User: The target is an NYN domain-containing protein from Actinomycetes, possibly just one domain of it, and the binder is a 90-residue minibinder. What is the site like?

Target: MTLYVYVDNSNIWIEGQRIQAVRTGLAPDVRTAMARQITAPWTYDFGKFYDLLCPSDQFVGRSILFGSRPPENDSIWQKVRDADFEVVTFDRSVFTNKEKQVDTALATKMLEDSFTYMKSDMGDMAVLAAGDGDFLPTIRSLQGRGLGVRVVSWKHAVSRELRDTADEFVELDPHFDYLSRPPSS

Starting binder: DDDDEDVAEMSDEEAEELVESLDGEGALQMILYVLDVSEKMRRDGSKPTSKELSISRNLLKVFRKMAENGYDMFNPPVIAAIIEEIEQIL

Reply: The site is mostly helical. Target A107, L111, F115 and P137 offer nonpolar surface, among polar T104, T108, T138 and S141 and charged K100, E112 and R145. The binder meets it with helix 2, helix 4 and a loop containing F74 and N75. All structures and outcomes here come from computation, not from experiment.

User: Each round is compared with the baseline, the best design so far. What do L28->E and I31->L do to the starting binder?

Reply: Computed binding goes down sharply. On binder helix 2, L28 rests against target T104 and A107, while I31 grazes target L111. The variant cannot be placed reliably. Burying a charge at 28 is a plausible cause, though the two substitutions are not separated.

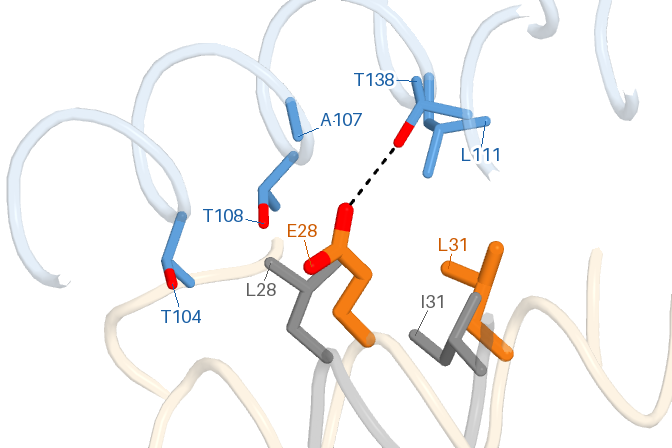
L28->E and I31->L near target T104, A107 and L111, with old side chains gray, new ones orange and target residues blue. These views use one predicted model apiece and draw its polar contacts as dashes; a bond that most other predictions lack is treated as absent in the text.

User: What about L32->S with E39->D?

Reply: The pair is computed to be unfavorable. Binder L32 lies against target L111, P137 and T138, and binder E39 against target G144. With both shortened, the binding position is uncertain, perhaps because serine cannot cover leucine's nonpolar patch.

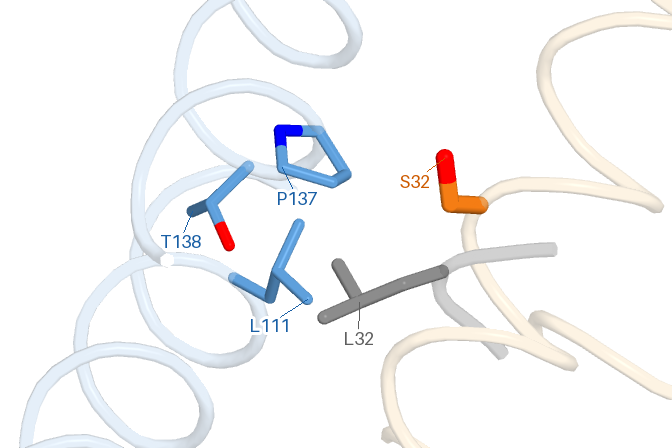
L32->S beside target L111, P137 and T138.

User: And L28->F with A81->I?

Reply: Computed binding goes down. Binder L28 meets target T104 and A107, and A81, on binder helix 4, meets target F115. Both replacements stay hydrophobic but add bulk, so either might crowd the interface. No dependable complex emerges to show which.

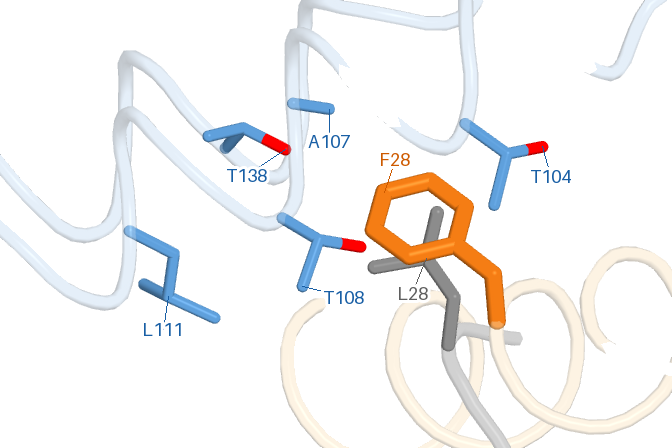
L28->F among target T104, A107, T108 and L111.

User: How does N75->S fare?

Reply: Computed binding goes up, and S75 joins the baseline. In the binder loop, N75 hydrogen-bonds to target E112. Serine keeps that interaction and adds a backbone hydrogen bond to the same glutamate, possibly because its shorter side chain lets the loop settle closer.

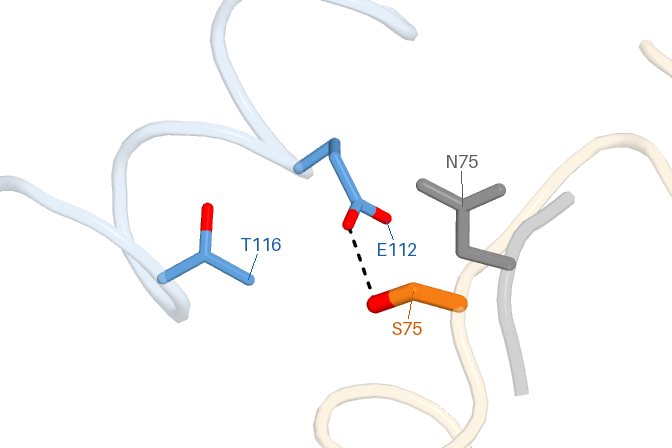
N75->S beside target E112 and T116.

User: What happens with I31->E and L35->H?

Reply: Together they are computed to be strongly unfavorable. In this baseline, binder I31 contacts target L111 and binder L35 contacts target F115. The variant has no trustworthy placement. Charged or polar groups probably suit these hydrophobic partners poorly, since they give up water without gaining hydrogen bonds.

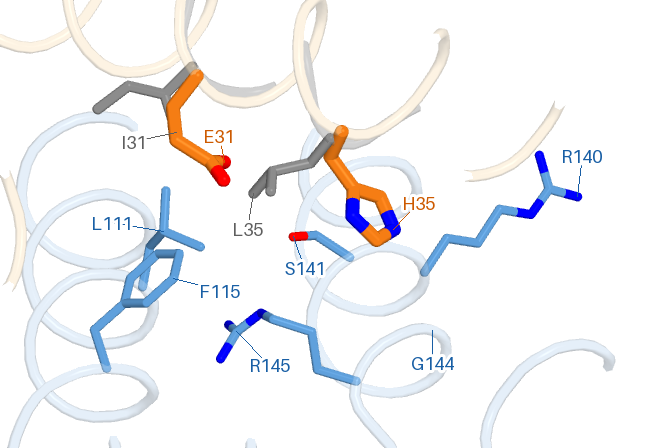
I31->E and L35->H with target L111, F115 and S141.

User: And I31->V with F74->R?

Reply: Computed binding goes down. The smaller valine only brushes target L111, where isoleucine sat firmly. Binder F74 leaned on target T108, but arginine finds no lasting partner, and binder S75 loses its backbone hydrogen bond to target E112. Any of these losses could contribute.

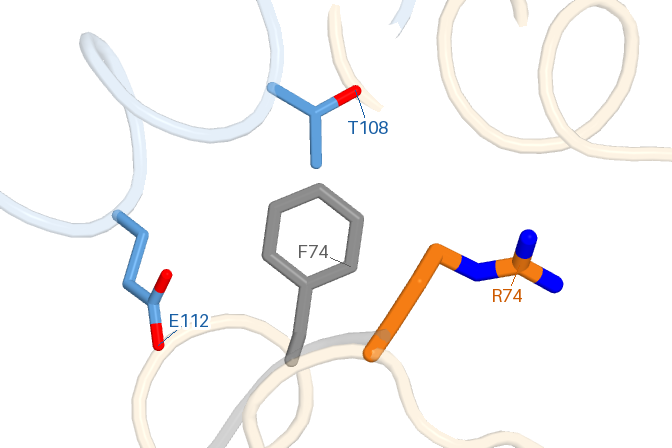
F74->R near target T108 and E112.

User: What comes of E39->N and F74->L?

Reply: Computed binding goes up sharply, and both substitutions are carried forward. Binder E39 only skimmed target G144, whereas N39 sits against it and hydrogen-bonds to the backbone of target S141. A neutral amide can donate a hydrogen bond to a backbone carbonyl, which a carboxylate cannot.

Binder L74 trades phenylalanine's packing against target T108 for light contact with T108 and E112. Elsewhere, binder L28 and L32 gain packing with target A107 and L111 respectively, while binder S75 loses its side-chain bond to target E112 and binder V78 leaves target F115. The amide is an appealing explanation, but neither substitution is tested alone.

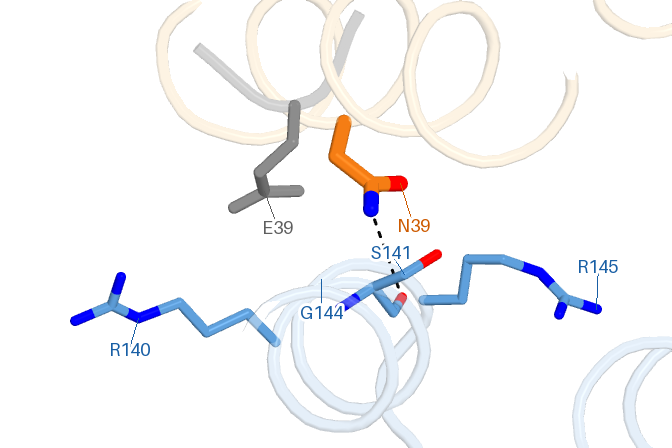
E39->N beside target R140, S141, G144 and R145.

User: How about E25->D with E85->R?

Reply: This round is computed to be very unfavorable. Binder E25 lies along target K100, forms a salt bridge with it and hydrogen-bonds to target T104. The shorter aspartate keeps only the T104 bond. Binder E85 lightly touched target F115, while R85 brings positive charge near target R145, suggesting repulsion. The backbone bond from binder S75 to target E112 also disappears.

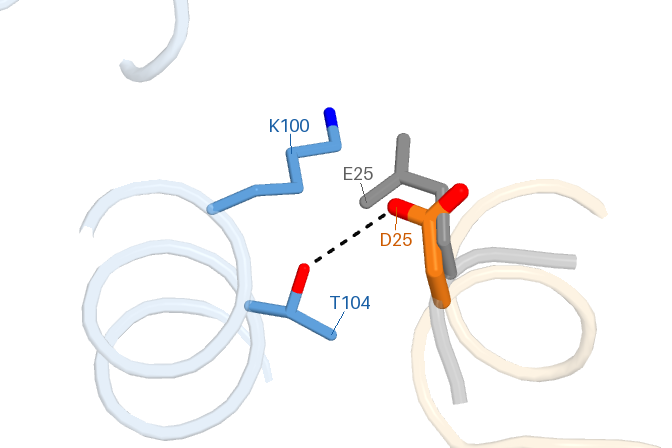
E25->D near target K100 and T104.

User: What do L32->K and N39->S do?

Reply: Computed binding goes down a long way, with no clear docking position. Lysine puts a charge where binder L32 covered target L111 and P137, and serine may be too short to reproduce the bond from binder N39 to the target S141 backbone.

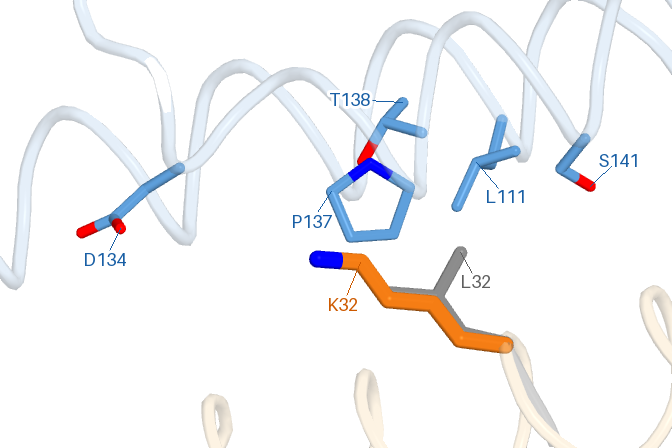
L32->K, laid onto the earlier design's pose, near target L111, D134 and P137.

User: And L32->Q with E85->I?

Reply: These are computed to be highly unfavorable, and the modelled complex is unreliable. Binder E85 had only a glancing contact with target F115, so the likelier cost is a polar amide replacing leucine against target L111 and P137, although I85 may contribute.

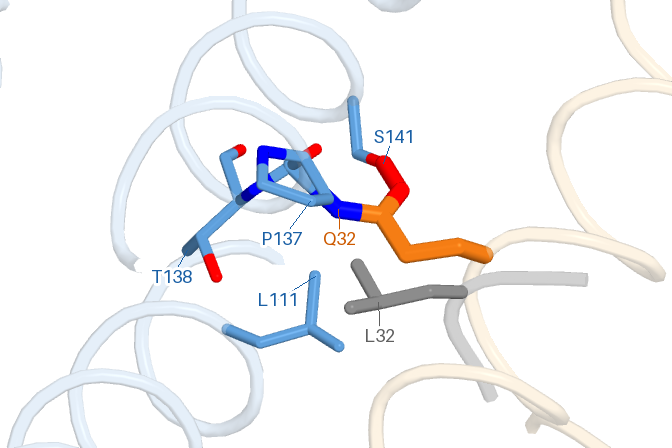
L32->Q among target L111, P137, T138 and S141.

User: What is the result of E25->S and R42->W?

Reply: Computed binding goes down steeply. Serine cannot make the salt bridge from binder E25 to target K100, and tryptophan puts a large rigid ring where binder R42 just reached target G144 and R145. Without a credible model of the complex, the cause stays open.

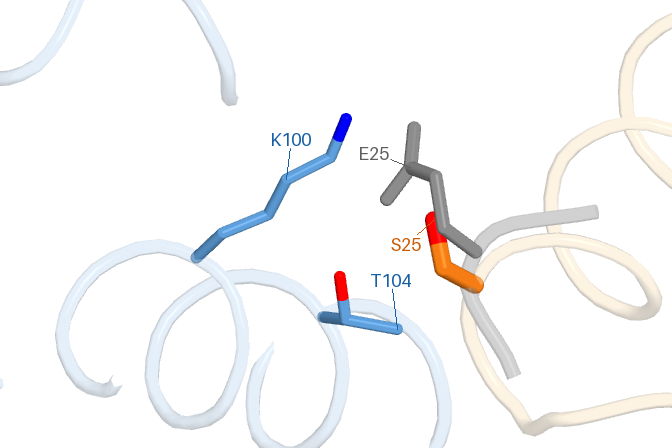
E25->S beside target K100 and T104.

User: What about L28->G alone?

Reply: It is computed to be strongly unfavorable, and the binder's placement becomes uncertain. Glycine removes the side chain that sat against target T104 and A107, and its flexibility may also loosen helix 2. As a lone substitution, it shows that L28 itself matters to the prediction.

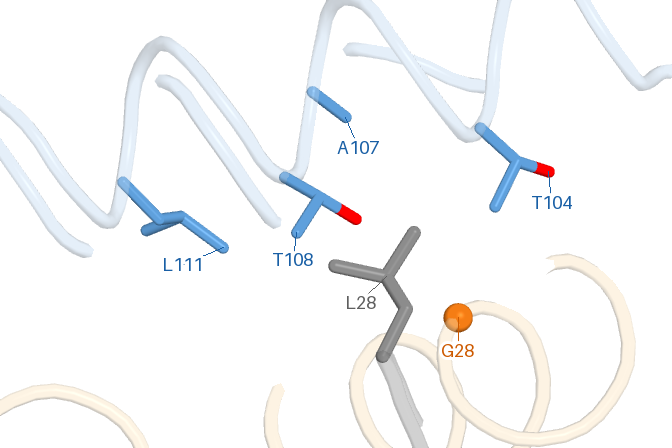
L28->G with target T104, A107, T108 and L111.

User: How do E25->H and N39->L fare?

Reply: Computed binding goes down. Binder H25 keeps the hydrogen bond to target T104 but loses the packing and salt bridge with target K100. Binder L39 still meets target G144, yet its hydrocarbon side chain cannot bond to the target S141 backbone. Either loss could be responsible.

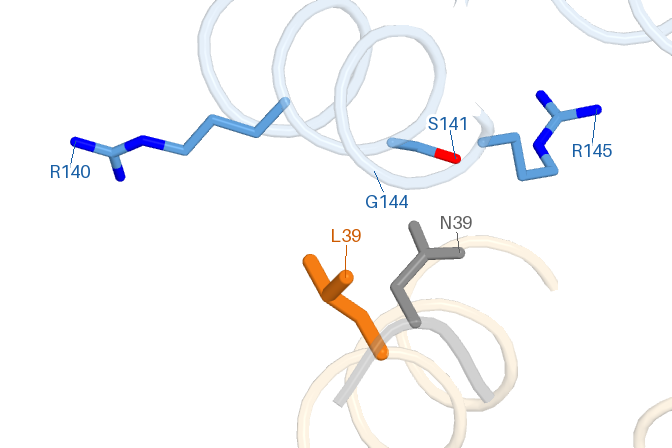
N39->L near target R140, S141, G144 and R145.

User: And E85->R by itself?

Reply: Computed binding goes down sharply. Where glutamate grazed target F115, arginine lies against target R145, pairing like charges. Binder S75 regains its side-chain bond to target E112, but repulsion appears to outweigh that. This substitution could therefore explain the earlier drop with E25->D, leaving aspartate's own effect unknown.

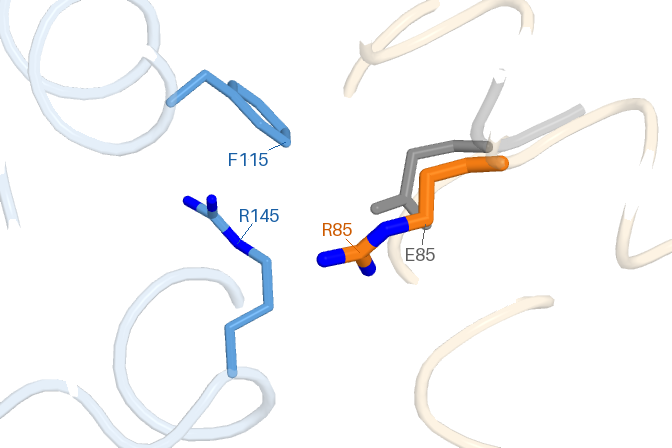
E85->R beside target F115 and R145.

User: What happens with L32->W and L35->S?

Reply: The combination is computed to be very unfavorable, and no convincing arrangement emerges. Tryptophan may be too large for the space binder L32 fills by target L111 and P137, while serine removes most of the side chain that binder L35 laid against target F115 and S141.

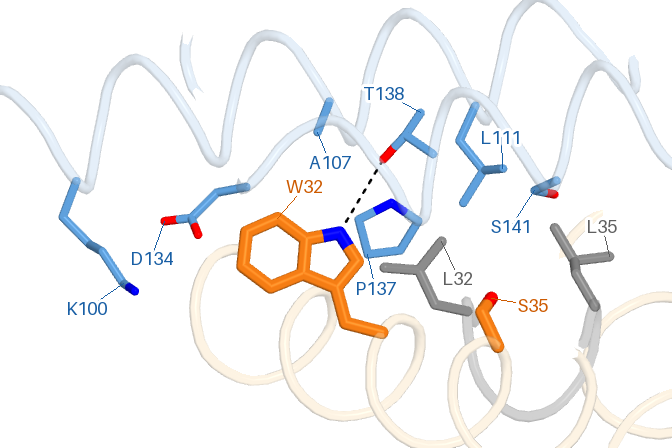
L32->W and L35->S with target L111, P137, T138 and S141.

User: What about E25->Y with V78->F?

Reply: They are computed to be strongly favorable, and both enter the baseline. On binder helix 4, V78 contacted only target E112, whereas F78 spans target L111, E112 and F115. Binder Y25 gives up the salt bridge and hydrogen bond, merely brushing target K100 and T104. Binder S75 now bonds to target E112 through its side chain instead of its backbone. The broader hydrophobic coverage by F78 plausibly drives the gain, but no variant isolates it.

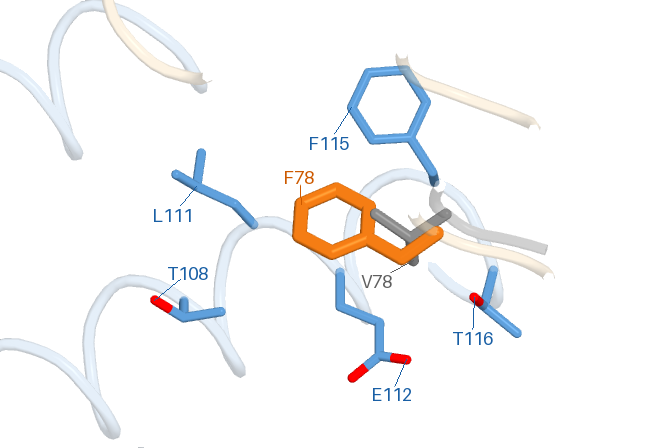
V78->F among target L111, E112 and F115.

User: Which design is best overall?

Reply: The one carrying E25->Y, E39->N, F74->L, N75->S and V78->F. Its computed binding is far above that of the start, and its interface is predicted with confidence.

Final binder: DDDDEDVAEMSDEEAEELVESLDGYGALQMILYVLDVSNKMRRDGSKPTSKELSISRNLLKVFRKMAENGYDMLSPPFIAAIIEEIEQIL

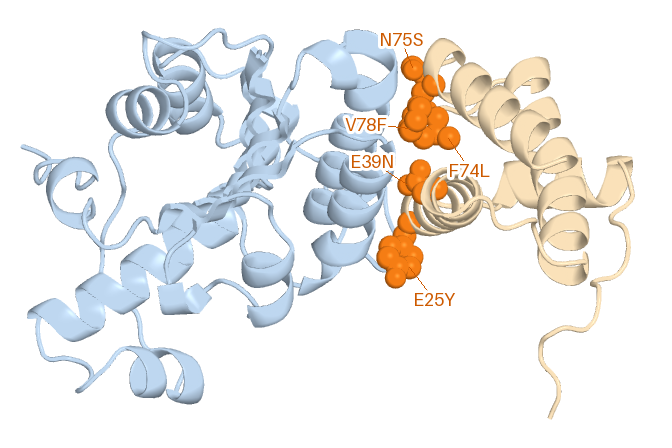
The whole final complex, with the target pale blue, the binder pale orange and side chains that differ from the start as orange spheres.

User: So what does this target want from a binder?

Reply: The predictions favor medium-sized hydrophobic side chains along binder helix 2: L28 against target T104 and A107, L32 against target L111 and P137, and L35 against target F115 and S141. On helix 4, the favored design has an aromatic F78, which joins binder A81, I82 and E85 around target F115, while binder M73 meets target F95. Compact polar residues supply the hydrogen bonds, from binder S75 to target E112 and from binder N39 to the target S141 backbone. A salt bridge to target K100 appears dispensable.

The clearest things to avoid in the binder are glycine at 28 and arginine at 85, near target R145. With less certainty, because those substitutions came in pairs, the predictions also disfavor polar or charged residues at 28, 31, 32 and 35, and bulky rings at 28 and 32.